# Tuning a nanobody against a PqqD family protein

The target, a PqqD family protein from Erythrobacteraceae: MAMIRKAASDIIETDVDDETIIVSLESGEMFSLSGTARAIWEKLEAGMDESDLVDALTDEFEVEEEVLRADLAKFLADSREAGLIES

The starting nanobody, numbered sequentially along its chain: QVQLQESGGGLVQTGGSLRLSCKASGRTSGIDVMAWSRQAPGKQREFVASIAWRIGFSYYSGSVKGRFTVSRDNAKETVYLQMNDLKPEDSAVYYCAADEESFTFKPSDDYAYWGRGTQVTVSS

Predicted complex (target, then binder):
Amino acid sequence: MAMIRKAASDIIETDVDDETIIVSLESGEMFSLSGTARAIWEKLEAGMDESDLVDALTDEFEVEEEVLRADLAKFLADSREAGLIES
Amino acid sequence: QVQLQESGGGLVQTGGSLRLSCKASGRTSGIDVMAWSRQAPGKQREFVASIAWRIGFSYYSGSVKGRFTVSRDNAKETVYLQMNDLKPEDSAVYYCAADEESFTFKPSDDYAYWGRGTQVTVSS
Repeated sequence: MAMIRKAASDIIETDVDDETIIVSLESGEMFSLSGTARAIWEKLEAGMDESDLVDALTDEFEVEEEVLRADLAKFLADSREAGLIES
Repeated sequence: QVQLQESGGGLVQTGGSLRLSCKASGRTSGIDVMAWSRQAPGKQREFVASIAWRIGFSYYSGSVKGRFTVSRDNAKETVYLQMNDLKPEDSAVYYCAADEESFTFKPSDDYAYWGRGTQVTVSS
């Protein structure tokens, strides 16, 4: 079972209003997460596999599961490339 | 099919602020990502910031973190770049870009649509 986890030692994060701000310690790049992206990020705090993420997010948001799966897959791929989550 | 028009550039002193606007028109229904890039004389165009609003993800180059904020209006027709604490090295032509991808982590040159640019000049 592949768990998805934050790259916690490589980033700094803080909450501002309804957004989570993430800074990569290696690159200095900054990310701002809100809405669906923020919900995904918060669920990764304890680690979670993708199937459980989809289940949790479809309970939280009124969105078609197929659309959510596509958005989640792209978010995870891009976040992994940017060094925000563990490989 | 998508036309992008930047505005808000100008001359500002070091430490000052500017807000750039980019209005998208035409067949915009498929556009989800808009970005800002910039090009100084004699340099390659470089990525500044992007926003993918369907999922709620904004991304900033390390060179501008903490000083610039990208945002959009509720109608998704206009994206803004708020630039604070401006420095001479921020002087450049700023270009708006857009793409139909729902979310992407791309170099500044890969966007499908580009505006004409707006000049920002930061004086000492």

Every structure and binding effect here is computed rather than measured.

## CDR2 and the target's strand

If Gly56→Leu/Ser102→Glu is introduced into the binder, predicted binding weakens sharply. In CDR2, Leu56 keeps glycine's backbone pairing with the target's Ser34 and leans against that residue, but another hydrogen bond to it disappears. Position 102, in CDR3, only grazes the target either way. This step can't separate the two mutations, and the starting design remains the incumbent, the best so far.

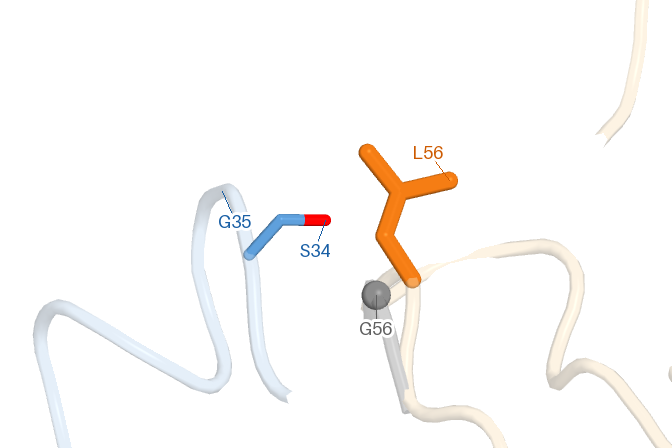
Gly56→Leu beside the target's Ser34 and Gly35, with the old side chain gray, the new one orange and target residues blue. Dashes in these pictures mark polar contacts in a single prediction; the text goes by what most predictions agree on, which may be fewer bonds.

I'd call Gly56→Ser a heavy loser for predicted binding. Where glycine hydrogen-bonds to the target's Ser34, even this small substitution leaves the binder without a reliable docked structure. The site may need glycine's tiny size or its unusual backbone freedom.

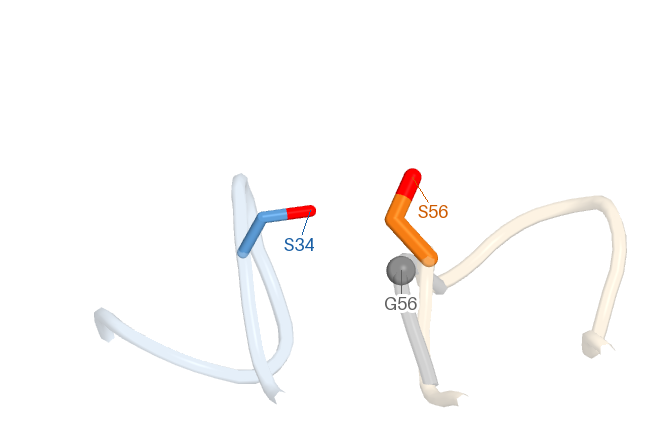
Gly56→Ser next to the target's Ser34.

With Ser58→Ala, the binder is predicted to grip the target better, and this design becomes the incumbent. Both residues pair with the target's Ser32 through the backbone, so the local contacts don't explain the gain. Elsewhere, the binder's Asp32 and Ile55 come up against the target's Lys74, and Phe57 reaches its Asp78, suggesting a subtle reseating.

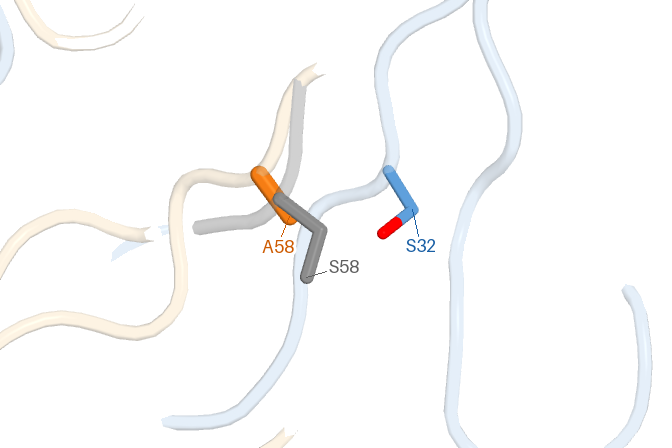
Ser58→Ala opposite the target's Ser32.

## Around the target's helices

If Arg54→Leu goes into CDR2, modelled binding drops steeply. Arginine forms a salt bridge with the target's Asp71, while the shorter, uncharged leucine merely brushes Asp71 and Thr36. Losing that charge pair is the likely cost.

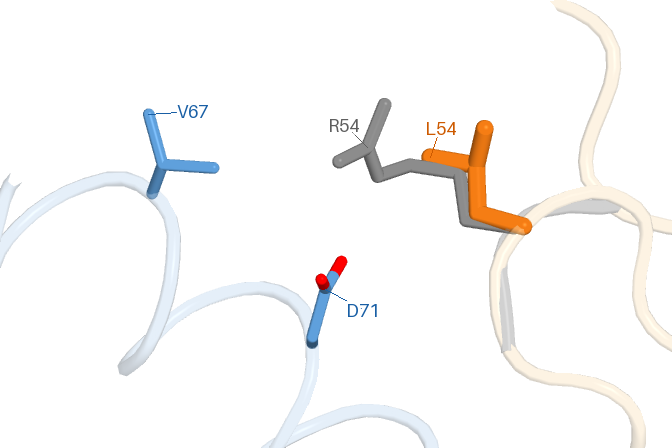
Arg54→Leu near the target's Val67 and Asp71.

I'd call Phe105→Tyr a predicted winner, and it joins the incumbent. This CDR3 ring still rests against the target's Phe31, Glu81 and Ala82, but now also touches Glu29 and hydrogen-bonds to it. Tyrosine seems to suit the spot because it preserves the aromatic fit while offering a hydroxyl to a nearby carboxylate.

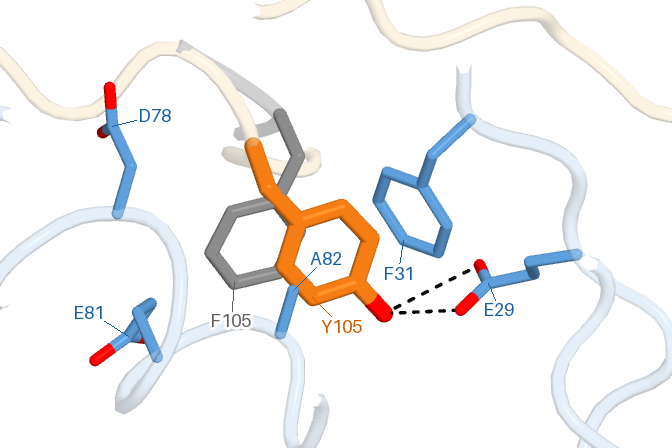
Phe105→Tyr among the target's Glu29, Phe31, Asp78, Glu81 and Ala82.

With Phe57→Gln, the expected grip is far worse. The binder's phenylalanine nestles among the target's Phe31, Leu33, Asp78, Ser79 and Leu84, spanning strand and helix. Glutamine yields no trustworthy complex, plausibly because a flexible polar chain is a poor filler for a largely oily pocket.

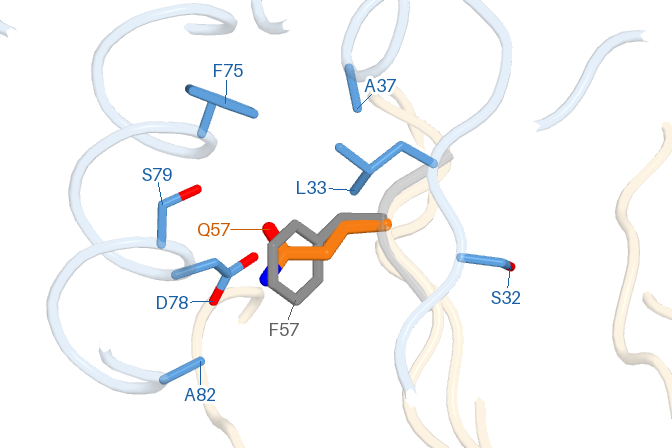
Phe57→Gln, overlaid on the earlier design's pose, near the target's Leu33, Phe75, Asp78 and Ser79.

## The CDR3 contacts

If Gly56→Leu/Tyr105→Trp is introduced, predicted binding falls a long way. Tryptophan retains much of the ring's packing and touches the target's Asp78, but loses the bond to Glu29. Leu56 again gives up a hydrogen bond to the target's Ser34. Since Leu56 has already appeared in a poor design, I can't pin this on tryptophan.

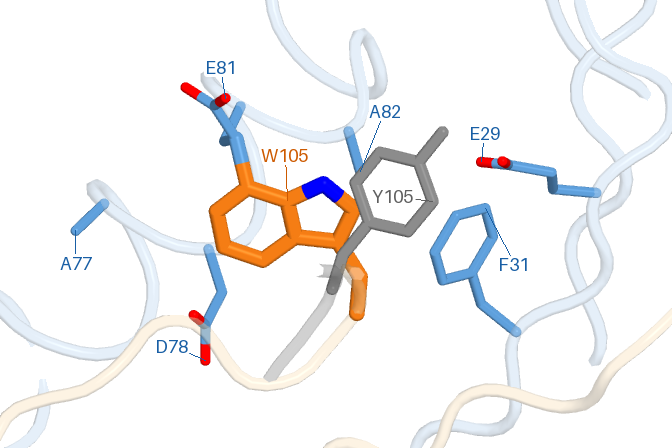
Tyr105→Trp amid the target's Glu29, Phe31, Asp78, Glu81 and Ala82.

I'd call Thr104→Pro a loser in the model. The binder's threonine hydrogen-bonds to the target's Asp78 through both backbone and side chain, whereas proline only sits against it. Proline has neither a backbone NH nor a hydroxyl to donate, which probably explains the decline.

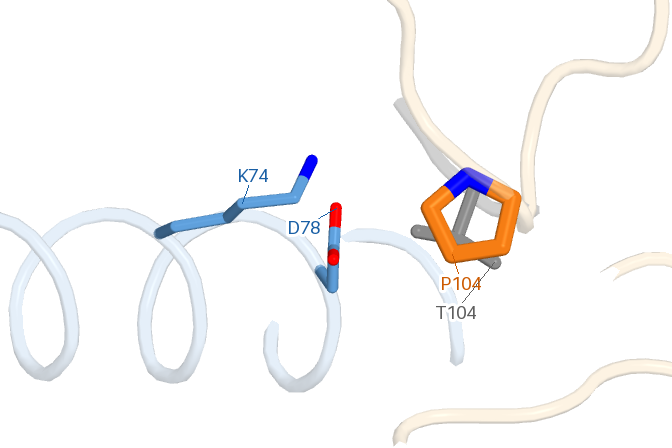
Thr104→Pro by the target's Lys74 and Asp78.

## The length of CDR2

With Tyr59→Ile, the predicted grip is about the same, so the incumbent stays. Isoleucine gives up tyrosine's hydrogen bond and packing with the target's Glu29 but still covers Phe31. The binder's Tyr105 also gains a backbone bond to the target's Asp78, which may compensate.

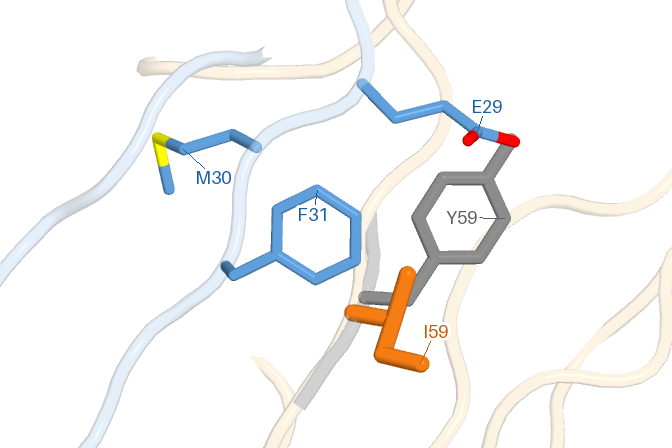
Tyr59→Ile alongside the target's Glu29, Met30 and Phe31.

If Tyr59→Val is introduced instead, computed binding again holds roughly level, and the mutation isn't kept. Valine also touches only the target's Phe31. Nonpolar contact there appears sufficient, making this position's bond to Glu29 dispensable.

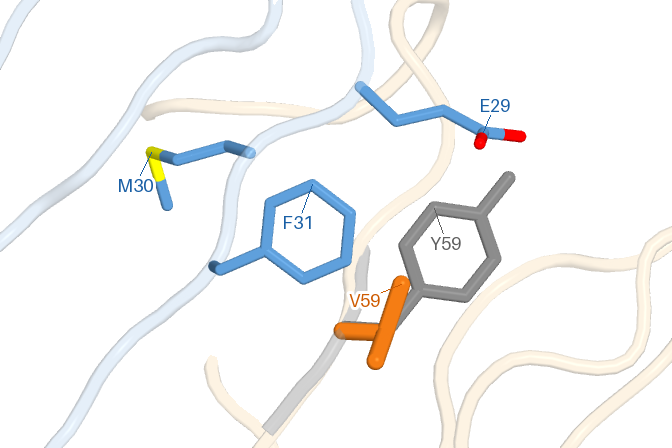
Tyr59→Val alongside the target's Glu29, Met30 and Phe31.

I'd call Asp32→Thr/Phe57→Leu a big loser for predicted binding. In CDR1, the binder's Asp32 has a salt bridge to the target's Lys74, while threonine makes no lasting contact. Leu57 keeps the target's Phe31 and Leu33 and adds Phe75, but lets go of Asp78, Ser79 and Leu84. Either the missing charge or the underfilled pocket could be responsible.

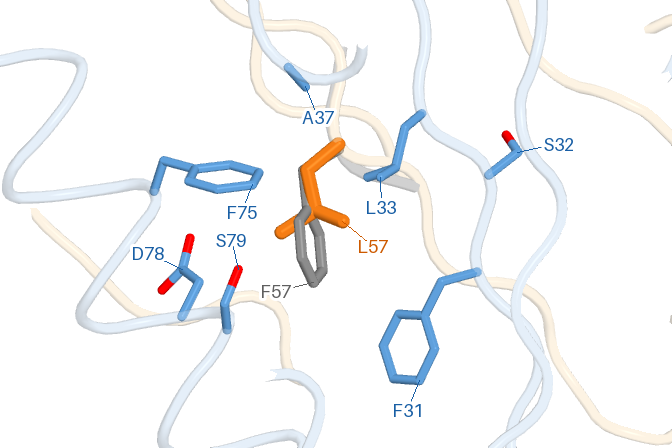
Phe57→Leu surrounded by the target's Phe31, Leu33, Phe75, Asp78 and Ser79.

With Gly56→Thr, the modelled grip is much worse. Like leucine, threonine presses against the target's Ser34 and keeps the backbone pairing while losing another hydrogen bond. The neighboring Ile55 also loses its backbone bond to the target's Ala37. A side chain here seems to disturb how the loop sits.

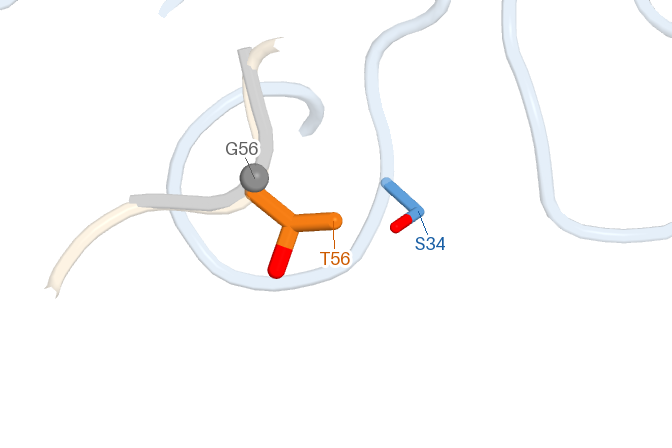
Gly56→Thr next to the target's Ser34.

If Ile55→Asn/Tyr59→Val is introduced, binding is expected to weaken greatly. Ile55 fits against the target's Thr36, Ala37, Asp71, Lys74 and Phe75, and asparagine retains only the backbone bond to Ala37. Val59 behaves as before, and it was neutral alone in this same incumbent, so the lost packing at 55 is the likely cause.

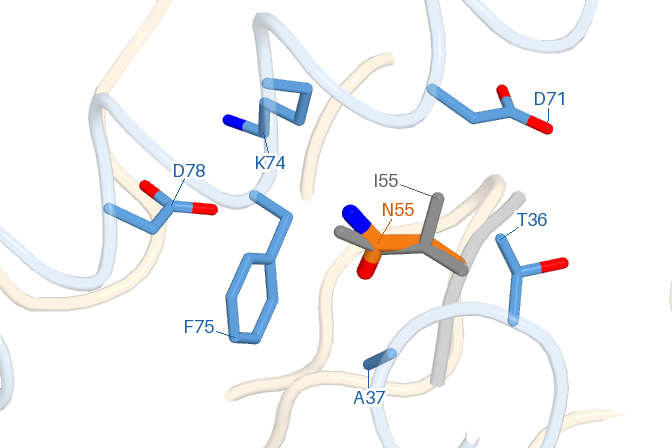
Ile55→Asn among the target's Thr36, Ala37, Asp71, Lys74 and Phe75.

## Facing Asp78 and Glu81

I'd call Phe103→Arg/Thr104→Val a predicted winner, and both mutations enter the incumbent. The binder's Phe103 lies against the target's Ala77 and Glu81, whereas arginine forms salt bridges with Asp78 and Glu81. Val104 sheds threonine's side-chain bond to Asp78 but, unlike proline, keeps the backbone one. A positive charge on this acidic helix is an appealing explanation, though neither mutation is tested alone.

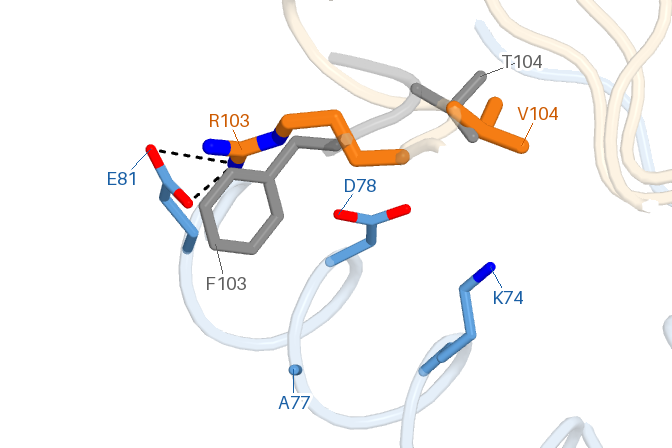
Phe103→Arg/Thr104→Val facing the target's Lys74, Ala77, Asp78 and Glu81.

## The strand pairing and its neighbors

With Ala58→Trp, the binder is predicted to grip worse. Tryptophan keeps the backbone pairing with the target's Ser32 and adds side-chain contact. However, the binder's Asp32 loses its salt bridge to the target's Lys74, Gly56 loses a bond to Ser34, and Phe57 slips off Leu84. The bulky ring may nudge the whole interface out of place.

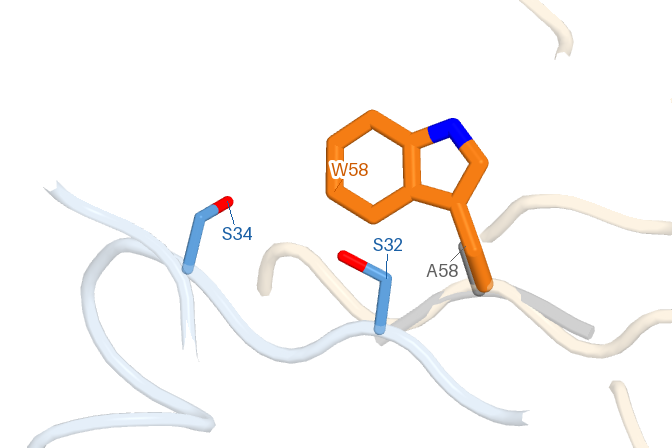
Ala58→Trp near the target's Ser32 and Ser34.

If Phe57→Ile/Ala58→Asn is introduced, computed binding suffers badly. Ile57 holds the target's Phe31, Leu33 and Phe75 but no longer reaches Asp78 or Leu84, and Asn58 preserves the backbone pairing with Ser32. The shortfall at 57 echoes leucine's, although asparagine may share the blame.

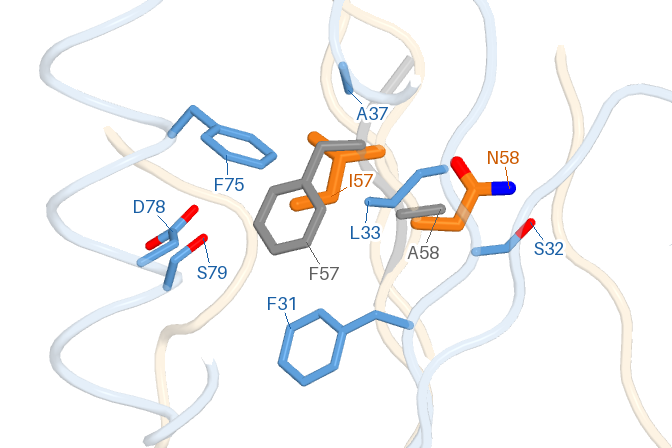
Phe57→Ile/Ala58→Asn by the target's Phe31, Ser32, Leu33, Phe75 and Asp78.

I'd call Phe57→Asn/Tyr59→Gly a severe loser in the predictions. No dependable binding arrangement emerges once both rings that cover the target's Phe31 are gone. This fits the result with glutamine at 57, but glycine also strips away the packing that isoleucine and valine preserved at 59.

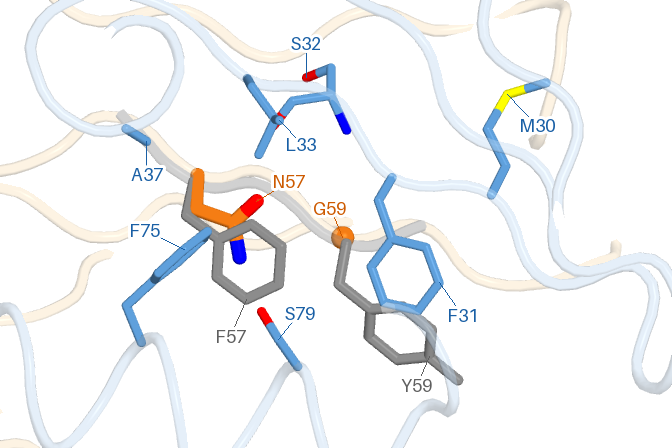
Phe57→Asn/Tyr59→Gly, overlaid on the earlier design's pose, near the target's Met30, Phe31, Leu33 and Phe75.

With Ala58→Ser/Ser102→Gly, the expected grip is about the same, and the incumbent stands. Ser58 keeps the backbone pairing with the target's Ser32, while Gly102 trades a backbone bond to Lys74 for a glancing touch. Alanine's earlier advantage may depend on context, or the glycine may offset its loss.

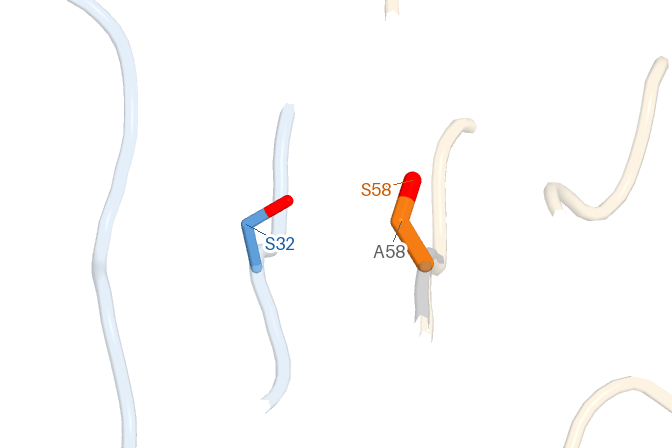
Ala58→Ser opposite the target's Ser32.

## What this target wants

The best design carries Ser58→Ala/Phe103→Arg/Thr104→Val/Phe105→Tyr. It is predicted to bind far better than the starting nanobody, with a confidently modelled interface.

Its sequence: QVQLQESGGGLVQTGGSLRLSCKASGRTSGIDVMAWSRQAPGKQREFVASIAWRIGFAYYSGSVKGRFTVSRDNAKETVYLQMNDLKPEDSAVYYCAADEESRVYKPSDDYAYWGRGTQVTVSS

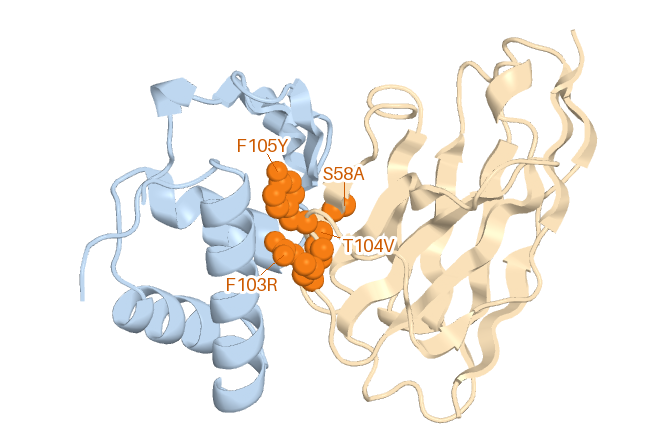
The whole final complex, with the target pale blue, the binder pale orange and side chains that differ from the start as orange spheres.

The predictions favor a CDR2 whose backbone pairs with the target from Met30 to Ser34, with glycine at binder position 56 and a small residue at 58. They favor Ile55 against the target's helices and Phe57 in the pocket lined by its Phe31, Leu33, Phe75 and Leu84. Position 59 is more forgiving, accepting tyrosine, isoleucine or valine.

Around that core, the models prefer complementary charges: Arg54 for the target's Asp71 and, less firmly established, Arg103 for its Asp78 and Glu81 and Asp32 for its Lys74. In CDR3, they also favor a backbone NH at 104 for the target's Asp78, and Tyr105 reaching its Glu29.

On these predictions, avoid any side chain at 56, smaller or polar replacements at 57, a polar residue at 55, bulk at 58, proline at 104 and loss of the positive charge at 54.